Scientist: The target is a DUF86 domain-containing protein from Propionibacteriales. Its sequence: MKERVAKDLLHMAAWFELAEGIVAGGGQEAYLADRIMCEASDGILMKLGEAAGRLRRSGVDVPEGVELRIAVAMRNALIHGYDVIDRDAVWETLKVNLPQWQRLLAPRIVEARRVLG
The starting binder is an antibody Fv, with a heavy chain (HC) and a light chain (LC), each numbered sequentially. Its sequence: VH: DVQLQESGPSLVKPSQTLSLTCSVTGDLIEIRHWSWIRKFPGNRLEYMGFVSSLGRKYYNPSLKSRISITRDTSKNQYYLDLNSVTTEDTATYYCANRRGIYWGQGTLVTVSA VL: DIVLTQSPATLSVTPGNSVSLSCRASQSISNYLHWYQQKSHESPRLLIKYASTLMSGIPSRFSGSGSGTDFTLSINSVETEDFGMYFCQQIKNDIFTFGGGTKLEIK

This is the structural model for those sequences.
Amino acid sequence: MKERVAKDLLHMAAWFELAEGIVAGGGQEAYLADRIMCEASDGILMKLGEAAGRLRRSGVDVPEGVELRIAVAMRNALIHGYDVIDRDAVWETLKVNLPQWQRLLAPRIVEARRVLG
Amino acid sequence: DVQLQESGPSLVKPSQTLSLTCSVTGDLIEIRHWSWIRKFPGNRLEYMGFVSSLGRKYYNPSLKSRISITRDTSKNQYYLDLNSVTTEDTATYYCANRRGIYWGQGTLVTVSA
Amino acid sequence: DIVLTQSPATLSVTPGNSVSLSCRASQSISNYLHWYQQKSHESPRLLIKYASTLMSGIPSRFSGSGSGTDFTLSINSVETEDFGMYFCQQIKNDIFTFGGGTKLEIK
Repeated sequence: MKERVAKDLLHMAAWFELAEGIVAGGGQEAYLADRIMCEASDGILMKLGEAAGRLRRSGVDVPEGVELRIAVAMRNALIHGYDVIDRDAVWETLKVNLPQWQRLLAPRIVEARRVLG
Repeated sequence: DVQLQESGPSLVKPSQTLSLTCSVTGDLIEIRHWSWIRKFPGNRLEYMGFVSSLGRKYYNPSLKSRISITRDTSKNQYYLDLNSVTTEDTATYYCANRRGIYWGQGTLVTVSA
Repeated sequence: DIVLTQSPATLSVTPGNSVSLSCRASQSISNYLHWYQQKSHESPRLLIKYASTLMSGIPSRFSGSGSGTDFTLSINSVETEDFGMYFCQQIKNDIFTFGGGTKLEIK
């Protein structure tokens, strides 16, 4: 794999771990009440969406179920302002989508570590 | 620029199934929760249910045996099916995101013989 | 079941005067209450989220207050464009419920 793709995958791996920490906190109600955690998850998702966009433009083949289009769409929605953020859907993305994408990408992340290694 | 538009029949006979489509542009339906709401004659609003960003379905208990909300992510649409309608189901039907920020224009559905 | 009772059912007001609309919940819903406006031939429009937070683009003459069971929507110096229906909505449960509405009409 190209060096740039490997770098994006390693960054995504770190962001998946940060999101896991947010989800493992106090659950959805605690998350919704914690403005700092909401801002952190917005930043994580915006960065994931940017990396997803680069992977899509480069034509990288990812495992079925890694929904790069959803990551990009979430980033685009978050850019438009906090007033229109569906915080319930952000929580579901953090709790369900990101762990699934992390699991499906694990072999590619191992390969990326070897490339940059 | 998120836009919603309801479509479907304006007249349905009693005992039939009312079926409506909400077409969404400007966002993928996988990044929000999406609701159906109806307004009866006399200005009473009823929240019918929603489909989550993951496709899970949540229904008003008063409609539980009659309602189905589904989606098609390839068309970026979600749907309402209401079975066994009566004249009391005559209402203006709205699609909206669950947060209530974006609404369709509404479609009047009349149930009559 | 969370029931929302709005009062009055109809409120007649001369433009320029101020009004308050009441919404009472059958049990505590904390601040999990939204206010909507619906003018004739239009879809509902979200005015106030979480009892007191004014949505972007809504005039500052609108404000919301209350928590628990008693909530108020206030309109300072009503304008002619404000006439129409106003609904409260509880958002505490998965399935939301609406109040019966208050019709704001010209006196």

Colleague: Everything said here about structure or binding comes from computational prediction, not from measurement.

Scientist: The first step is H33F on HC, in CDR-H1. What consequence does it have for binding, with the starting design as the parent?

Colleague: Binding is predicted to become stronger, so H33F is carried forward into the new parent. His33 sits against target Asp88, Ala89 and Glu92, while its backbone hydrogen-bonds to Asp86. Phe33 keeps all of that. Nearby, the backbones of HC Ser53 and Leu54 gain hydrogen bonds to target Glu92, while HC Arg99 no longer rests against Asp86. My inference is that a less polar aromatic ring suits this spot, which includes the nonpolar Ala89.

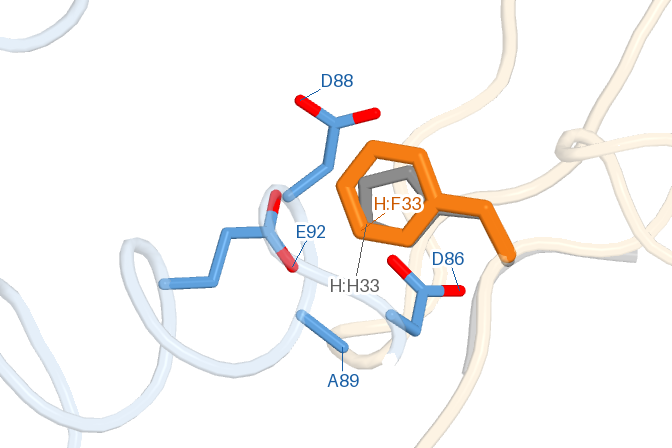
Close-up of HC H33F with target Asp86, Asp88, Ala89 and Glu92; the old side chain is gray, the new one orange and the target blue. Throughout, dashed lines are the polar contacts of just the one model drawn; a bond that most other predictions lack is treated as absent in the text.

Scientist: Next is I31H on HC, also in CDR-H1. After that replacement, how well does the binder bind?

Colleague: Probably much less well than the parent, which stays as it was. Ile31 nestles against target Ala73 and Met74, both nonpolar. His31 makes only slight contact, with Ala73, Asp86 and Ala89. HC Leu28, Glu30 and Ile101 also lose contacts, with Ala73, Ile70 and Val84 respectively. HC Arg99 picks up a salt bridge with target Glu29, and LC Tyr32 now touches that residue too, but neither gain rescues the prediction. The likely reason is polarity: histidine is a poorer match than isoleucine for a greasy patch.

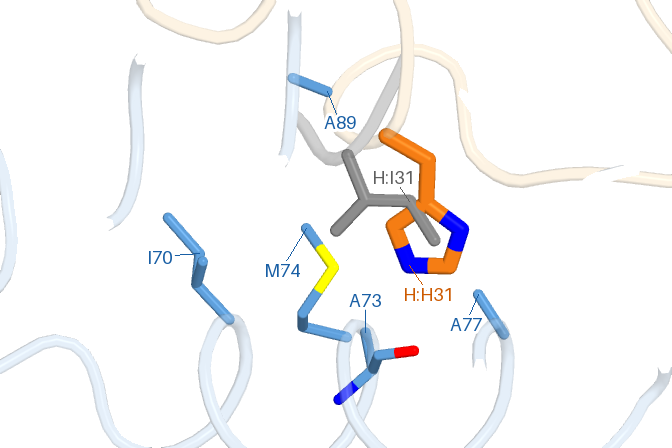
Close-up of HC I31H with target Ile70, Ala73, Met74, Ala77 and Ala89.

Scientist: Now the light chain: K92R, in CDR-L3. Would it disrupt binding to the target?

Colleague: No, predicted binding looks undisturbed, and the parent is kept. Lys92 has no lasting contact with the target. Arg92 forms a salt bridge with target Glu29, while the backbone hydrogen bond from LC Ser56 to target Asp83 disappears. Both side chains are positively charged, so the replacement is mild. The contacts don't tell us whether the gain and the loss cancel or whether neither matters much.

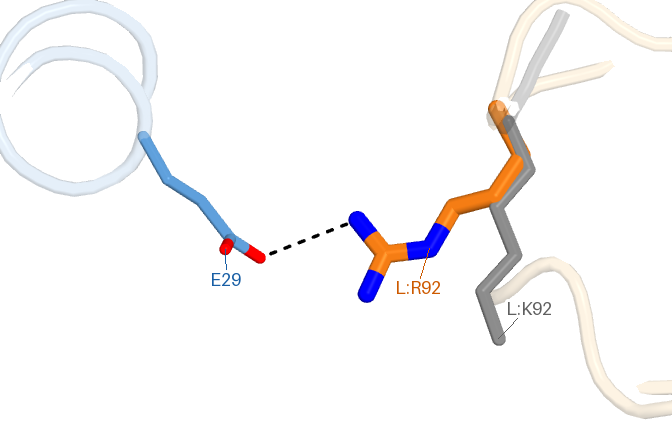
Close-up of LC K92R with target Glu29.

Scientist: That Ser56 is the next position, in CDR-L2. True or false: compared with the parent, S56G on LC changes binding very little?

Colleague: True, as far as the prediction goes, and the parent remains in place. Ser56 reaches target Asp83 through its backbone, not its side chain. With Gly56 the hydrogen bond is gone and only a light touch on Asp83 is left. Since the ranking hardly moves, I infer that this contact contributes little.

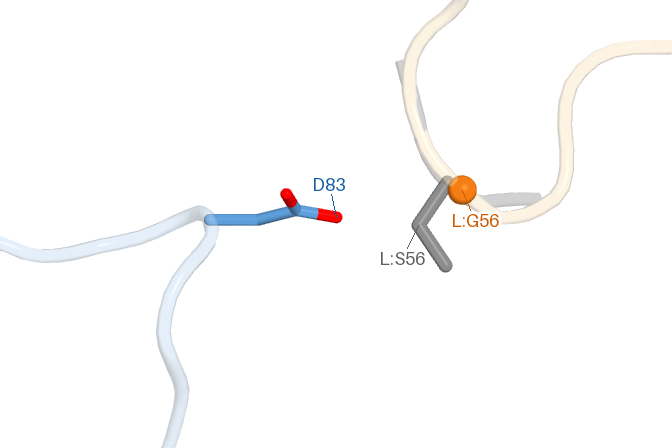
Close-up of LC S56G with target Asp83.

Scientist: Back to HC, in CDR-H3. Does Y102K raise, lower or preserve binding?

Colleague: It is predicted to lower it, so the parent keeps Tyr102. That tyrosine lies against target Val84, whereas Lys102 finds no stable partner on the target. The LC Ser56 hydrogen bond to Asp83 is lost as well, but S56G suggests that costs little. The probable problem is swapping an aromatic ring for a charged, flexible chain beside a nonpolar valine.

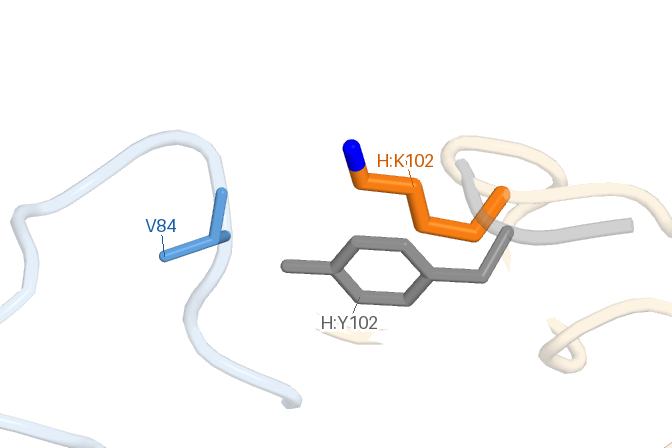
Close-up of HC Y102K with target Val84.

Scientist: Staying in CDR-H3, what consequence does R98I on HC have for binding?

Colleague: Binding is predicted to become much weaker, and the parent is unchanged. Arg98 forms a salt bridge with target Asp88. Isoleucine has no charge, so it can't replace that pairing, which is the likeliest reason for the drop. The model also fails to settle on a reliable placement for the variant, so there are no new contacts to interpret.

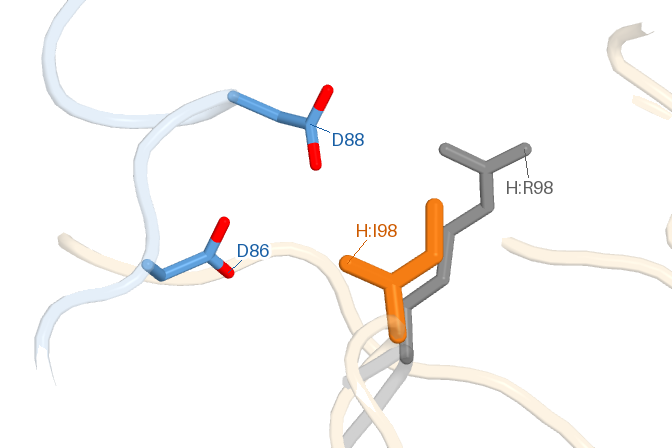
Close-up of HC R98I with target Asp86 and Asp88.

Scientist: Then L28G on HC, in CDR-H1. How well does the binder bind after it?

Colleague: Probably far less well than before, so Leu28 stays in the parent. Leu28 sits against target Ala73, and Gly28 has no lasting contact with the target. Glycine has no side chain to cover that nonpolar surface, which plausibly explains the fall. The LC Ser56 hydrogen bond to Asp83 vanishes here too, though its loss alone made little difference in S56G.

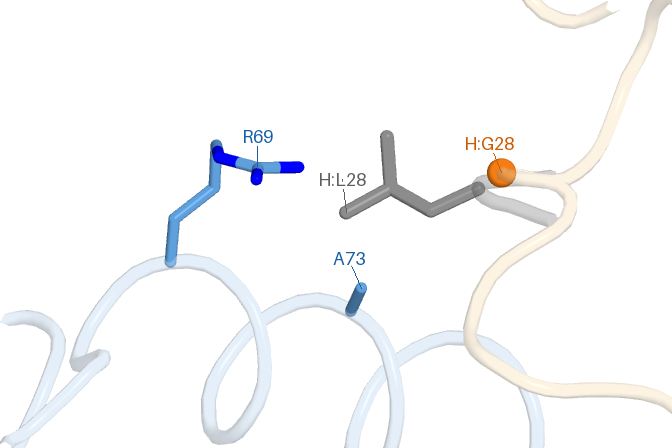
Close-up of HC L28G with target Arg69 and Ala73.

Scientist: The next step is R99M on HC, in CDR-H3. Would that disrupt binding?

Colleague: No, it is predicted to enhance binding, and R99M joins H33F in the new parent. In the previous parent, Arg99 forms a salt bridge with target Asp88. Met99 gives that up and settles against target Val84, Ile85 and Asp86 instead. HC Arg32 loses its packing against Asp86 along the way. I'd infer that an uncharged, nonpolar side chain is the better match for Val84 and Ile85, and worth more here than the salt bridge.

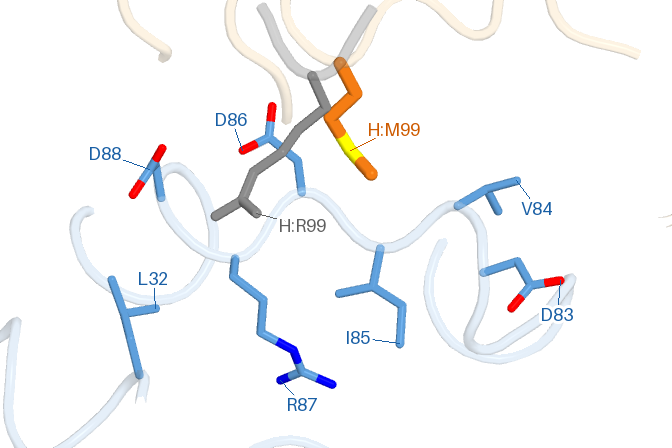
Close-up of HC R99M with target Leu32, Asp83, Val84, Ile85, Asp86, Arg87 and Asp88.

Scientist: On to CDR-H2. True or false: against this new parent, L54R on HC changes binding very little?

Colleague: False; binding is predicted to deteriorate, and the parent keeps Leu54. Yet the contact list grows. Leu54 lies against target Glu92 and Val96, with a backbone hydrogen bond to Glu92. Arg54 keeps these and adds a salt bridge with Glu67, contact with Asn97 and a hydrogen bond to Gln100. What disappears is the salt bridge between HC Arg56 and target Glu92. That loss may offset the gains, but the contacts don't settle it.

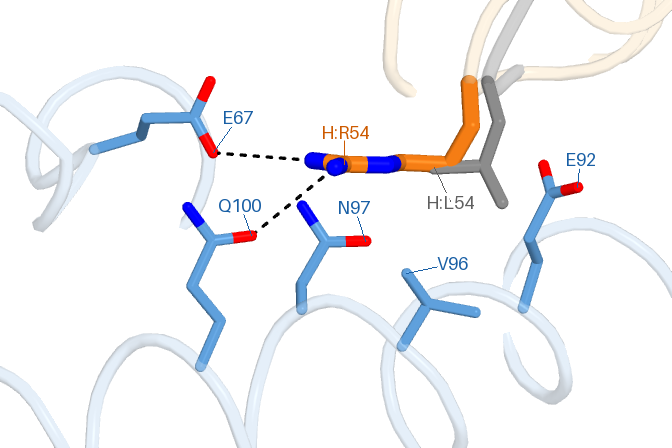
Close-up of HC L54R with target Glu67, Glu92, Val96, Asn97 and Gln100.

Scientist: Now a small one in CDR-H1: E30D on HC. Does it raise, lower or preserve binding?

Colleague: The prediction is that it lowers it, so Glu30 remains in the parent. Glu30 forms a salt bridge with target Arg69 and rests against Ile70, and Asp30 does both as well. The differences appear elsewhere: HC Ser53 loses its contact with target Ala89, and HC Arg56 loses its salt bridge with Glu92. Aspartate has the same charge on a shorter side chain, so the lost length may disturb the neighbouring contacts.

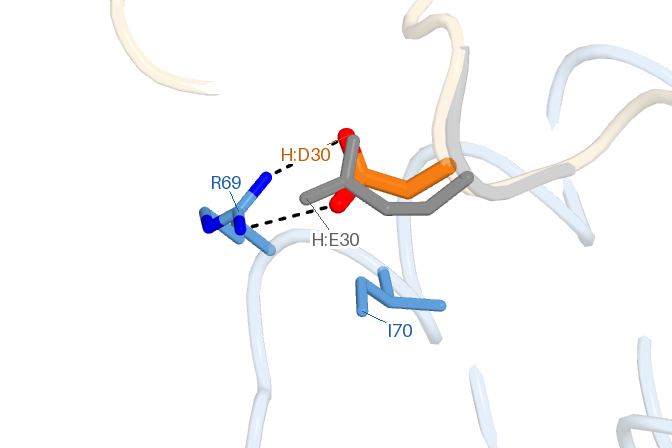
Close-up of HC E30D with target Arg69 and Ile70.

Scientist: Position 33 again, this time F33M on HC. What consequence does that have for binding?

Colleague: Binding is predicted to become much weaker, and the parent retains Phe33. The listed contacts don't explain it: Met33 keeps the backbone hydrogen bond to target Asp86 and still lies against Asp88, Ala89 and Glu92. Methionine is nonpolar too, but it has no aromatic ring, so I'd tentatively infer that the ring itself matters.

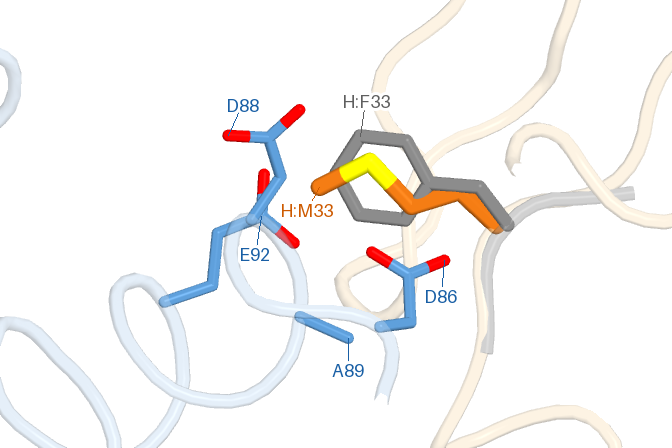
Close-up of HC F33M with target Asp86, Asp88, Ala89 and Glu92.

Scientist: Next door is R32K on HC. How well does the binder bind after that?

Colleague: Probably less well than the parent, which is kept. The side chain of Arg32 hydrogen-bonds to the backbone of target Val84. Lys32 has no such bond and only grazes Ala77, Val84, Asp86 and Ala89. The positive charge is preserved, so charge alone seems not to be enough; the lost hydrogen bond is the likelier cause.

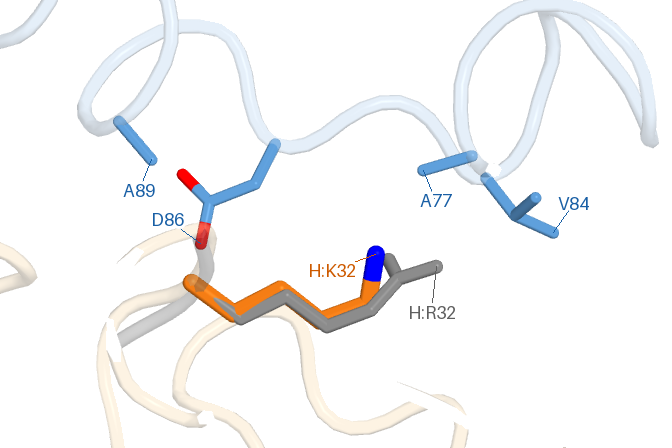
Close-up of HC R32K with target Ala77, Val84, Asp86 and Ala89.

Scientist: Would I101A on HC, in CDR-H3, disrupt binding?

Colleague: No, predicted binding looks about the same, and the parent stands. Ile101 sits against target Val84, while the smaller Ala101 just brushes Asp83 and Val84. Other contacts shift: HC Phe33 loses its backbone hydrogen bond to Asp86, Ser53 its contact with Ala89, and Met99 its contact with Ile85. HC Arg98 gains a salt bridge with Asp86 and packing against Asp88. These changes may balance out, but the contacts can't prove it.

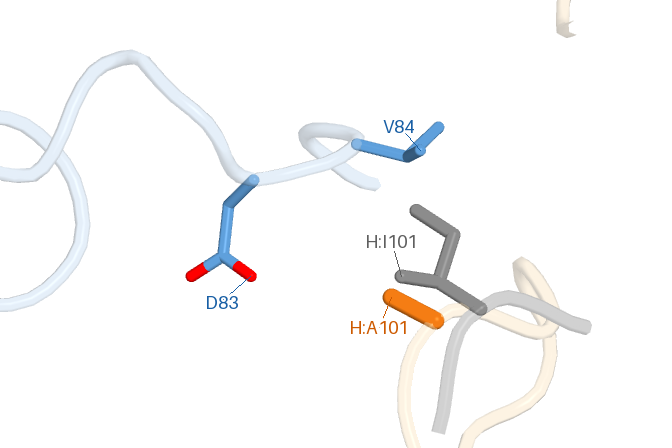
Close-up of HC I101A with target Asp83 and Val84.

Scientist: Position 32 once more. True or false: R32F on HC changes binding very little?

Colleague: False; binding is predicted to deteriorate badly, so Arg32 stays. Phenylalanine's side chain can't supply the hydrogen bond that Arg32 makes to the backbone of target Val84, and that probably hurts. The variant's placement is too uncertain in the model for its own contacts to be read.

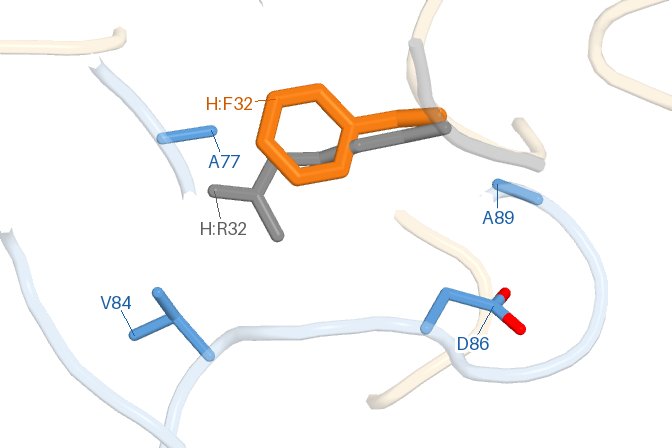
Close-up of HC R32F with target Ala77, Val84, Asp86 and Ala89.

Scientist: And E30L on HC: does it raise, lower or preserve binding?

Colleague: It is predicted to lower it greatly, and the parent is retained. Leu30 still lies against target Ile70, but the salt bridge to Arg69 is gone. HC Phe33, Ser53 and Arg56 also lose contacts, with Asp86, Ala89 and Glu92 respectively, while Arg98 gains a salt bridge with Asp86. The simplest inference is that losing the negative charge opposite Arg69 is costly.

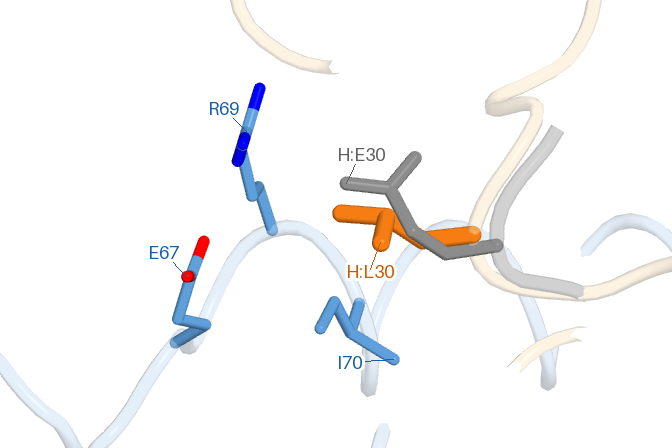
Close-up of HC E30L with target Glu67, Arg69 and Ile70.

Scientist: Which design is the best overall, then?

Colleague: The parent carrying H33F + R99M, both on HC. It is predicted to bind far better than the starting design, with a confidently modelled interface. Its sequence: VH: DVQLQESGPSLVKPSQTLSLTCSVTGDLIEIRFWSWIRKFPGNRLEYMGFVSSLGRKYYNPSLKSRISITRDTSKNQYYLDLNSVTTEDTATYYCANRMGIYWGQGTLVTVSA VL: DIVLTQSPATLSVTPGNSVSLSCRASQSISNYLHWYQQKSHESPRLLIKYASTLMSGIPSRFSGSGSGTDFTLSINSVETEDFGMYFCQQIKNDIFTFGGGTKLEIK

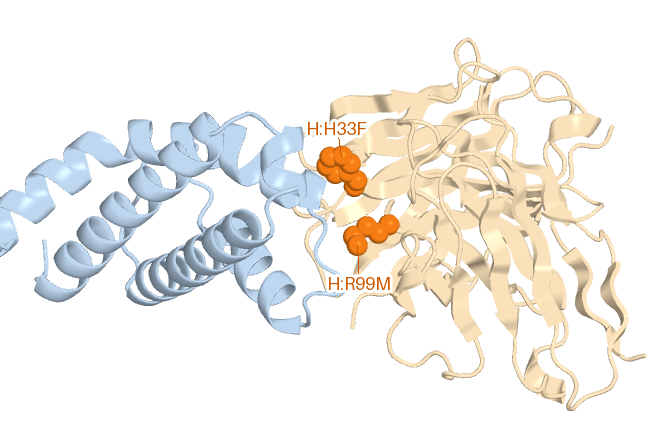
The whole final complex, with the target pale blue, the binder pale orange and the side chains that differ from the start as orange spheres.

Scientist: So what does this target want from a binder?

Colleague: The predictions favor a heavy-chain interface that matches nonpolar with nonpolar and charge with opposite charge. In CDR-H1, keep nonpolar side chains at 28 and 31, facing target Ala73 and Met74; glycine at 28 and histidine at 31 both fare badly. Keep glutamate at 30 for Arg69, since aspartate is worse and leucine much worse. Keep arginine at 32 for its hydrogen bond to the backbone of Val84; neither lysine nor phenylalanine substitutes. At 33, phenylalanine ranks above both histidine and methionine, which points to a nonpolar aromatic ring.

Scientist: And the other loops?

Colleague: In CDR-H3, keep arginine at 98 for Asp88, methionine rather than arginine at 99 beside Val84 and Ile85, and tyrosine rather than lysine at 102. In CDR-H2, leucine at 54 is favored over arginine, even though arginine makes more contacts, so don't judge a replacement by counting them. HC 101 tolerates alanine, and LC 56 and 92 tolerate the changes tried, so they look like freer positions. LC Lys49 pairs with Asp83 in the final model, but no step tests it. Above all, avoid putting polar or charged groups against the nonpolar patches, or removing the charges that face Arg69 and Asp88.